The target was a DUF1330 domain-containing protein from Exophiala.

Target sequence: MAADGQCVLGDLEAASKRIPVNKPYIMMNMMNFRPLAQYAPDFEGFKSTSLSGLEAYTIYRDEFIKRAHELGVKSPEVIFLGRANTNLISGLHEGESWDLIVMVRFNSFASFRSVLEDPVYKKSIAPHRVAGTRDFRSFAVTEN

Starting minibinder sequence: SKEEKAEKYKKIFTKALNELIEIYVSDPTEESDKRVKELKKLMKKYRKKVLENGGLDPNNMPG

Modelled complex:
């Protein structure tokens, strides 16, 4: 099972070479939520009821932040959270649509990367993001 | 205890953040626009209360 269609986790080392090390890492995410969460059949996490995509993403958010703290990563700070009202210019893929745009500041890309490479994140946390989001874009951003 | 207060305040902040996101993923209305303003105020207040009680900054989102 691939992690998701929008993020190539195997490229984190390549990404690290393109991201300034001496500036805060700002992550810009665009998200489109599934109406109902879709978990892989072999996911070990307990699911006793249907969840909306947003509910699954909320689990992902809570578990990500908890794990980041356990790993010693300082709390990332939300610097922008906004409704994605509409695409003024759309990409080439059919049905492109977004619900939410967020920008989050991490102390460094290395801090963010350490969570993504953590086995607990990969096995138990990332599946909630994949289950909850129909489409996802993540951009590494820096501000002057 | 400060730890118990910080956790209580964090839960209030997090509920407000969840509601804010639910509003943002739904169609806007005059009522929900007013609620957004209230939620942002609530979040600011309880973020401060968490920090004052030694809690971790609850103003966060995942990568």
């Amino acid at each position: 099972m691939a992690a998701d269609g929008q993020c190539v986790l195997g490229d984190l080392e390549a990404a690290s070479k393109r991201i300034p090390v001496n500036k805060p890492y700002i992550m810009m995410n665009m998200m489109n939520f599934r109406p109902l969460a879709q978990y892989a059949p072999d996911f070990e996490g307990f699911k006793s009821t249907s969840l909306s995509g947003l509910e699954a993403y909320t689990i992902y958010r809570d578990e990500f932040i908890k794990r980041a703290h356990e790993l010693g990563v300082k709390s990332p700070e939300v610097i922008f959270l906004g409704r994605a009202n509409t695409n003024l210019i759309s990409g080439l893929h059919e049905g492109e649509s977004w619900d939410l745009i967020v920008m989050v500041r991490f102390n460094s890309f290395a801090s963010f990367r350490s969570v993504l490479e953590d086995p607990v994140y990969k096995k138990s946390i990332a599946p909630h993001r994949v289950a909850g989001t129909r489409d996802f874009r993540s951009f590494a951003v820096t501000e002057n | 205890s400060k730890e118990e207060k910080a956790e209580k305040y964090k839960k209030i902040f997090t509920k407000a953040l969840n509601e804010l996101i639910e509003i943002y993923v739904s169609d806007p209305t005059e009522e929900s626009d007013k609620r957004v303003k209230e939620l942002k105020k609530l979040m600011k207040k309880y973020r401060k209360k968490v920090l004052e009680n030694g809690g971790l900054d609850p103003n966060n989102m995942p990568g």

All structures and binding effects were computed rather than measured, and should be read as predictions.

## Trial 1: p.Pro62Tyr

The sequence containing p.Pro62Tyr was predicted to bind more loosely than the starting design, which remained the baseline. Pro62, in the binder's C-terminal loop, had rested against target Tyr57, Tyr60, Arg61 and Phe64. The variant could not be placed reliably on the target, but tyrosine may have been too bulky or lacked proline's backbone constraint.

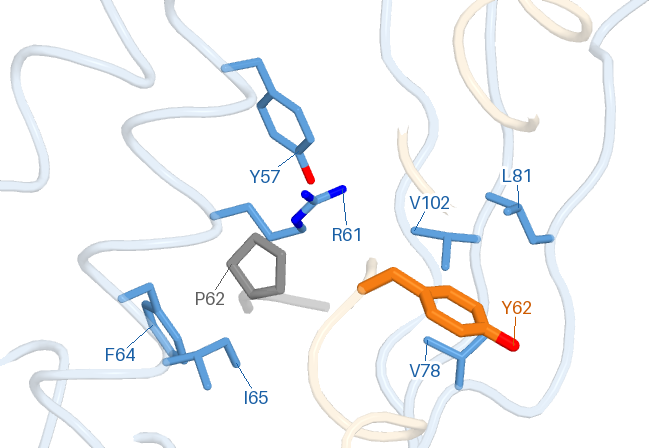
The p.Pro62Tyr variant is laid onto the baseline pose near target Tyr57, Arg61 and Phe64, with the old side chain gray, the new one orange and target residues blue. Only one of the repeated predictions is pictured each time, with dashes for its possible hydrogen bonds; the text counts only contacts that most of the models share.

## Trial 2: p.Arg47Tyr

With p.Arg47Tyr, predicted affinity fell, and the change was dropped. Arg47, in the binder's second helix, had formed a salt bridge with target Glu77. The variant's position was uncertain, although a neutral tyrosine could not have supplied that charge pairing, a plausible reason for the decline.

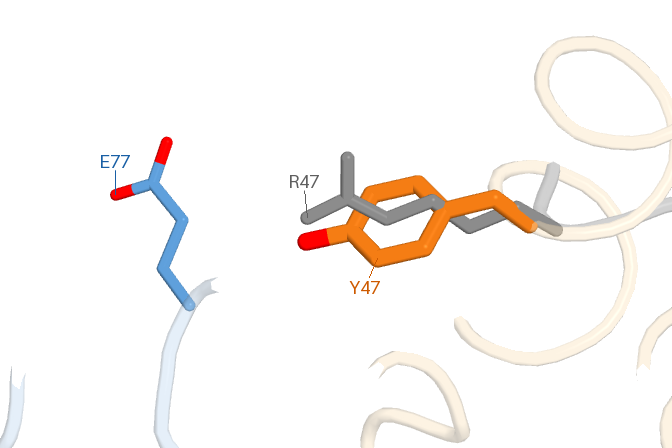
The p.Arg47Tyr change is shown with target Glu77.

## Trial 3: p.Tyr24Thr, p.Met61Val and p.Pro62Ser

The variant combining p.Tyr24Thr, p.Met61Val and p.Pro62Ser showed poorer predicted binding and was not kept. Tyr24, in the binder's first helix, had lain against target Leu81, Gly82, Arg83 and Leu100. In the loop beside Pro62, binder Met61 had contacted target Tyr57, Arg61, Val78 and Val102. No dependable bound arrangement emerged. The smaller replacements probably offered less nonpolar surface, but their effects could not be separated.

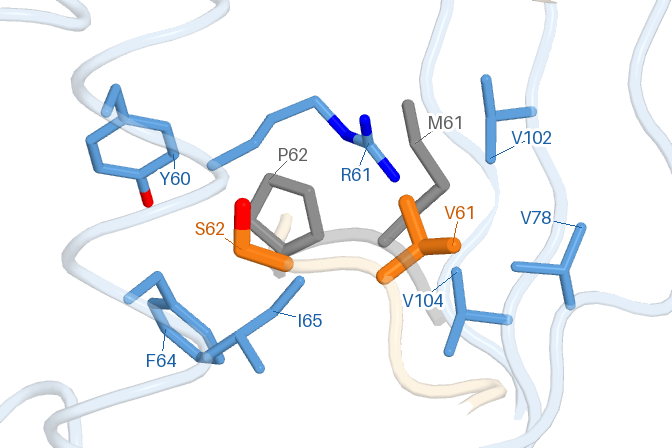
The p.Met61Val and p.Pro62Ser changes are shown with target Tyr60, Arg61, Phe64, Val78 and Val102.

## Trial 4: p.Leu17Tyr

The binder carrying p.Leu17Tyr roughly matched the baseline in predicted binding and was not adopted. Leu17, in the binder's first helix, had touched target Arg61. Tyrosine kept that contact and reached target Leu81, while binder Met61 lost contact with target Val102. The gain and loss may have offset each other.

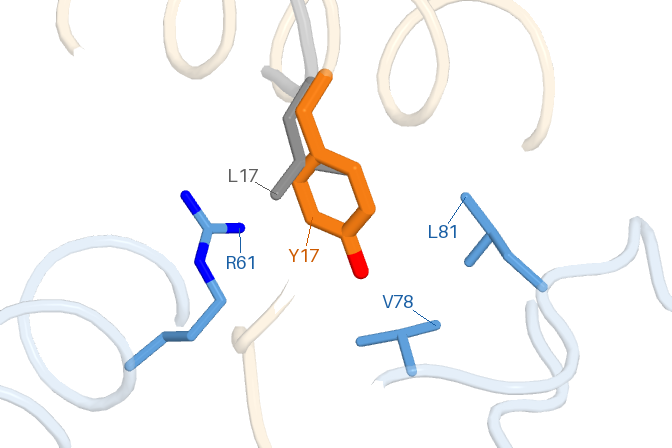
The p.Leu17Tyr change is shown with target Arg61, Val78 and Leu81.

## Trial 5: p.Pro62Met

The p.Pro62Met variant's affinity was expected to sink below the baseline, so proline stayed. No trustworthy placement showed how methionine would meet the target's Tyr57, Tyr60 and Phe64. Since both aromatic and flexible nonpolar replacements had fared worse, proline's compact, rigid ring seemed to matter more than hydrophobicity alone.

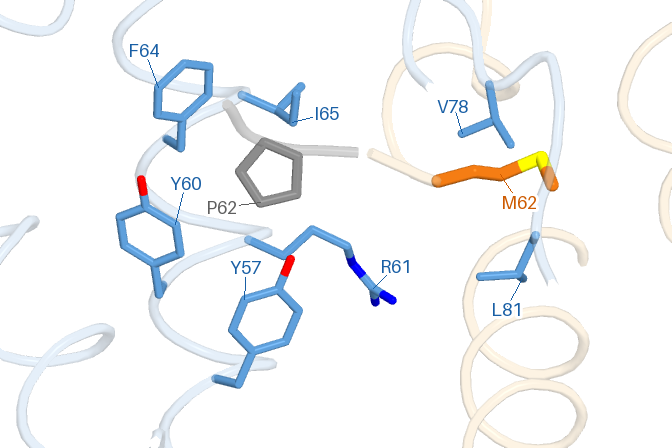
The p.Pro62Met variant is laid onto the baseline pose near target Tyr57, Tyr60, Arg61 and Phe64.

## Trial 6: p.Met61Glu

The sequence containing p.Met61Glu was predicted to bind more loosely and was set aside. Methionine had occupied a largely nonpolar site lined by target Tyr57, Val78 and Val102. Glutamate's contacts could not be established, but burying a carboxylate there would probably be costly, even with target Arg61 nearby.

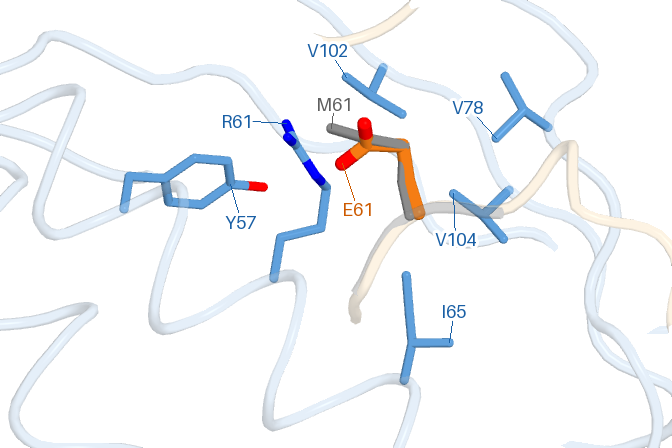
The p.Met61Glu change is shown with target Tyr57, Arg61, Val78 and Val102.

## Trial 7: p.Met61Asp

With p.Met61Asp, computed affinity fell, and methionine was retained. This variant also lacked a reliable position on the target. Aspartate carries glutamate's charge on a shorter side chain, so both results suggested that the site around target Val78 and Val102 favored an uncharged, hydrophobic occupant.

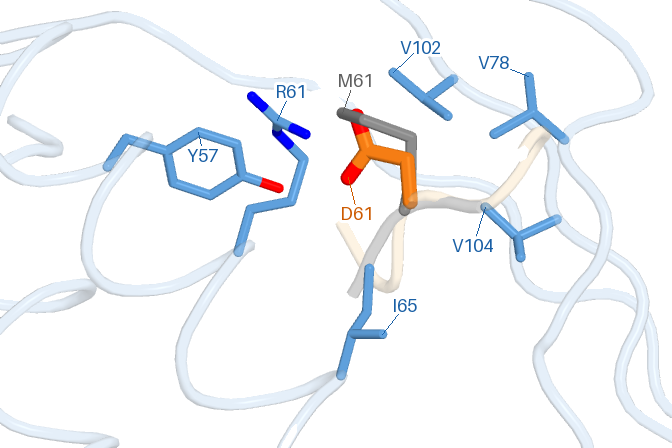
The p.Met61Asp change is shown with target Tyr57, Arg61, Val78 and Val102.

## Trial 8: p.Leu56Ile

The p.Leu56Ile variant showed essentially unchanged predicted binding, and the baseline stood. At this binder loop position, leucine and isoleucine both leaned against target His69. The contact apparently tolerated different branching in side chains of the same size and similar hydrophobicity.

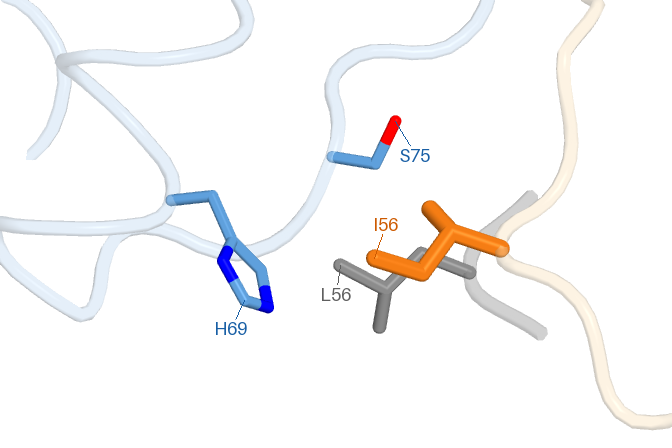
The p.Leu56Ile change is shown with target His69 and Ser75.

## Trial 9: p.Ile21Met

The binder carrying p.Ile21Met outperformed the baseline in predicted binding and replaced it. Ile21, in the binder's first helix, had contacted target Leu54, whereas methionine reached both Leu54 and Leu100. Binder Val25 also gained contact with target Leu54. The longer, unbranched side chain seemingly improved hydrophobic packing enough to outweigh a new close approach between the negative charges of binder Glu22 and target Glu55.

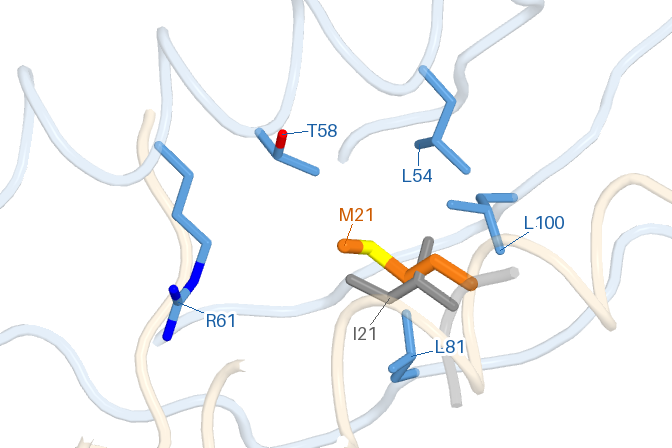
The p.Ile21Met change is shown with target Leu54, Leu81 and Leu100.

## Trial 10: p.Leu17Tyr

With Met21 now in the binder, the p.Leu17Tyr variant's affinity was expected to sink below the baseline, and leucine stayed. Tyrosine touched target Leu81 but gave up leucine's contact with target Arg61, and binder Met61 again parted from target Val102. Losing the Arg61 contact may explain why a previously neutral change became unfavorable in this background.

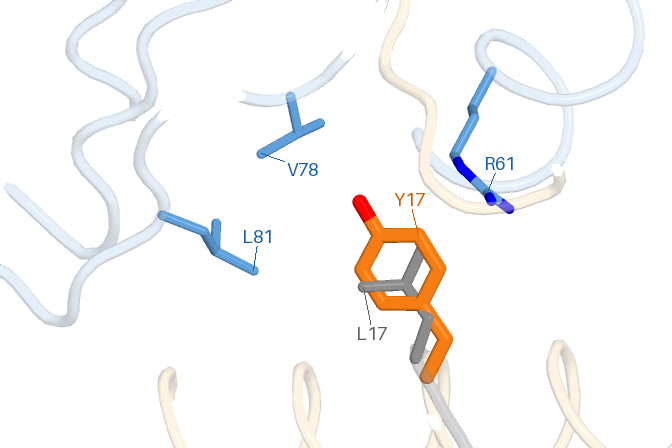
The p.Leu17Tyr change is shown with target Arg61, Val78 and Leu81.

## Trial 11: p.Asn60Thr

The sequence containing p.Asn60Thr was predicted to bind more tightly and became the baseline. In the binder's loop, Asn60 had hydrogen-bonded to target Arg61 through both backbone and side chain, and had touched target Ile65 and Pro76. Threonine kept the backbone bond and the Ile65 contact, met target Ser75 and hydrogen-bonded to the backbone of Pro76. Its short, hydroxyl-bearing side chain may have fitted this target loop well enough to repay the lost side-chain bond to Arg61.

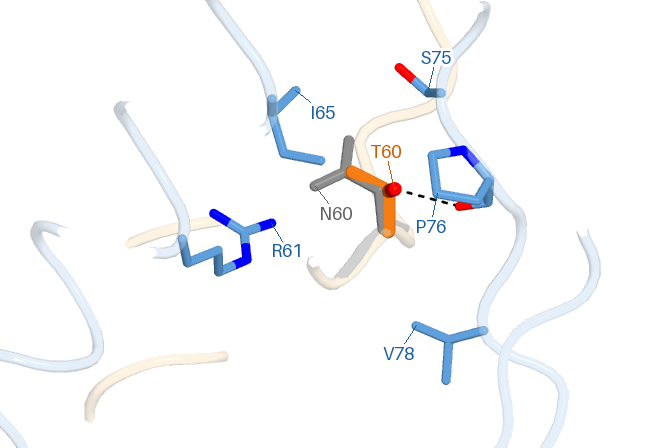
The p.Asn60Thr change is shown with target Arg61, Ile65, Ser75 and Pro76.

## Trial 12: p.Tyr24Asp

With p.Tyr24Asp, predicted affinity fell sharply, and the change was discarded. Binder Tyr24 had covered target Leu81, Gly82, Arg83 and Leu100 while its backbone hydrogen-bonded to Arg83. The variant could not be positioned with confidence. Aspartate probably both removed the broad aromatic surface and brought a charge close to the target's leucines.

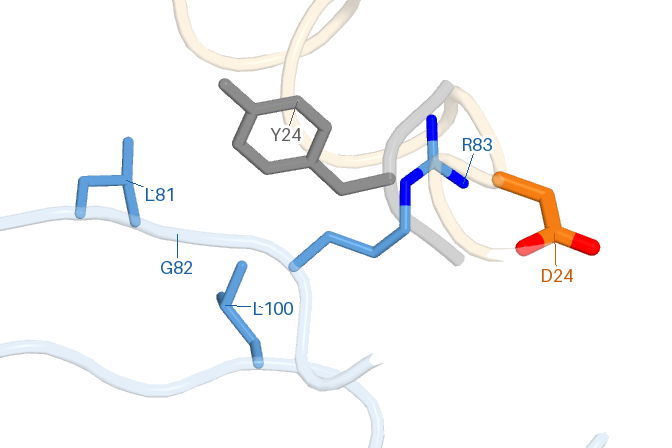
The p.Tyr24Asp variant is laid onto the baseline pose near target Leu81, Gly82, Arg83 and Leu100.

## Trial 13: p.Tyr24Gln

The p.Tyr24Gln variant showed poorer predicted binding and was not kept. Glutamine preserved the contacts with target Gly82, Arg83 and Leu100, including the backbone hydrogen bond, but missed Leu81. The decline was smaller than with aspartate, suggesting that a longer, neutral side chain replaced part of the ring's packing.

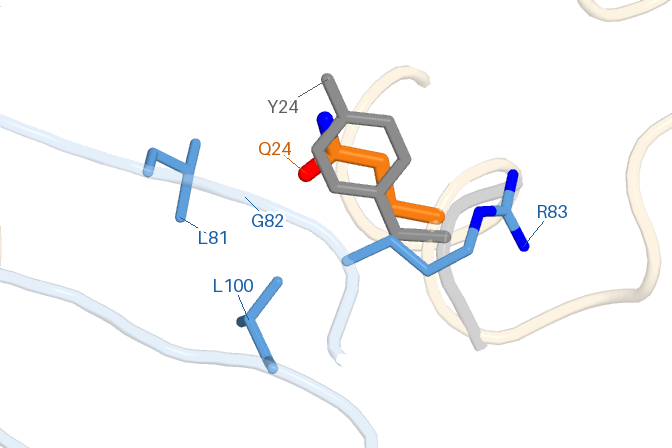
The p.Tyr24Gln change is shown with target Leu81, Gly82, Arg83 and Leu100.

## Trial 14: p.Lys10His, p.Asn18Asp and p.Lys49Leu

The binder carrying p.Lys10His, p.Asn18Asp and p.Lys49Leu outperformed the baseline in predicted binding, and all three changes were carried forward. Asn18, in the binder's first helix, had only grazed target Thr58 in the baseline, whereas aspartate formed a salt bridge with target Arg61. Binder positions 10 and 49, in the first and second helices, had no consistent target contact before or after.

Target Arg61 meanwhile lost its contact with binder Leu17 and its hydrogen bonds to the backbones of binder Pro58 and Thr60. The new charge pair was a plausible contributor to the gain, but no variant isolated it.

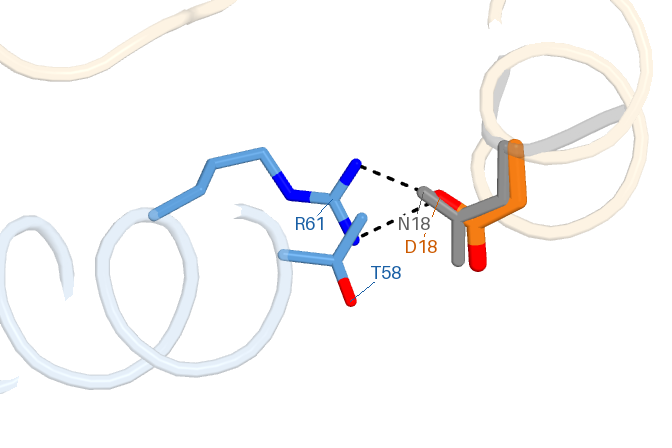
The p.Asn18Asp change is shown with target Thr58 and Arg61.

## Trial 15: p.Asn59Phe

The p.Asn59Phe variant's affinity was expected to stay about level with the baseline, so asparagine remained. This binder loop residue had hydrogen-bonded to the backbone of target Val78 through both its backbone and its side chain. Phenylalanine kept the former bond and traded the latter for packing against target Val78 and Leu81.

Elsewhere, binder Tyr24 lost its contact with target Leu81 and its backbone bond to target Arg83, and binder Arg47 lost its salt bridge to target Glu77. These losses may have canceled the local gain.

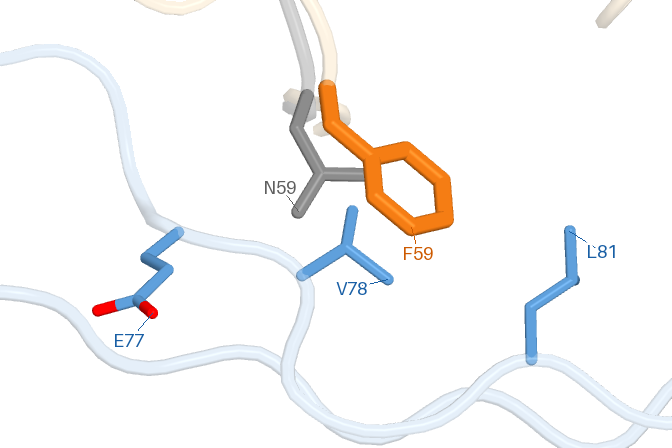
The p.Asn59Phe change is shown with target Glu77, Val78 and Leu81.

## Trial 16: p.Leu56Lys

The sequence containing p.Leu56Lys was predicted to bind more tightly and became the baseline. By this stage, binder Leu56 only brushed target His69, whereas lysine settled against it. Given that isoleucine had made little difference earlier, the benefit may have come from lysine's longer, flexible chain, which can lie along a ring while leaving its charge in water.

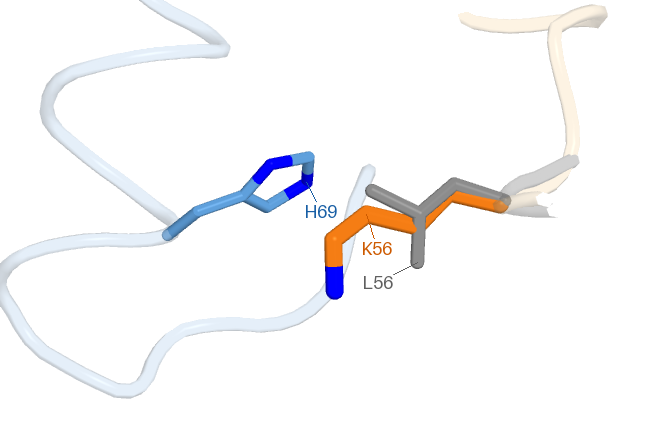
The p.Leu56Lys change is shown with target His69.

## Trial 17: p.Leu17Asp

With p.Leu17Asp, computed affinity fell, and leucine was retained. Binder Leu17 had made only glancing contact with target Arg61 and Leu81. Aspartate formed a salt bridge with Arg61, and the backbone of binder Gly63 gained a hydrogen bond to target Tyr60. These gains did not explain the decline. Possibly the added charge repelled the neighboring binder Asp18 or was poorly solvated near target Leu81.

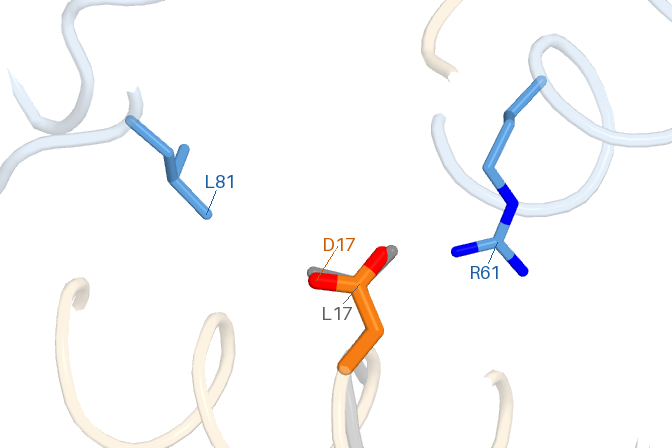
The p.Leu17Asp change is shown with target Arg61 and Leu81.

## Final design

The best design was the baseline established in trial 16, which was predicted to bind far better than the starting sequence and had a confidently modeled interface. It carried p.Lys10His, p.Asn18Asp, p.Ile21Met, p.Lys49Leu, p.Leu56Lys and p.Asn60Thr.

Final sequence: SKEEKAEKYHKIFTKALDELMEIYVSDPTEESDKRVKELKKLMKKYRKLVLENGGKDPNTMPG

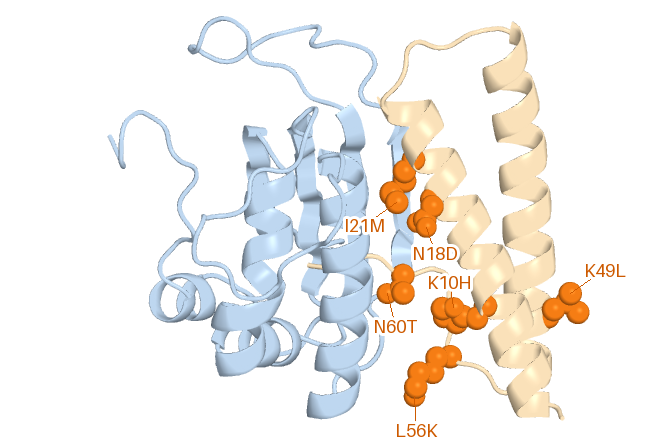
The whole final complex is shown with the target pale blue, the binder pale orange and side chains that differ from the start as orange spheres.

## What the predictions favored

On the binder's first helix, the predictions favored an aromatic Tyr24 across target Leu81, Gly82, Arg83 and Leu100, and a long, nonpolar Met21 reaching target Leu54 and Leu100. Binder Val25, never varied, extended this packing to target Phe33. Charge pairs joined binder Arg47 to target Glu77 and binder Asp18 to target Arg61, although Asp18 was introduced only alongside other changes.

In the binder's loop, they favored a hydrophobic Met61 against target Val78 and Val102, a compact Pro62 against the target's aromatic residues, a small, polar Thr60 bonded to the backbone of target Pro76, and a long Lys56 beside target His69. Binder position 59 accepted asparagine or phenylalanine, both of which kept the backbone pairing with target Val78.

The predictions disfavored acidic residues at binder positions 17, 24 and 61, larger side chains at 62, tyrosine at 47 and loss of the ring at 24. Bulky aromatics at 17 and 59 brought no net benefit, and their new contacts came with losses elsewhere in the interface.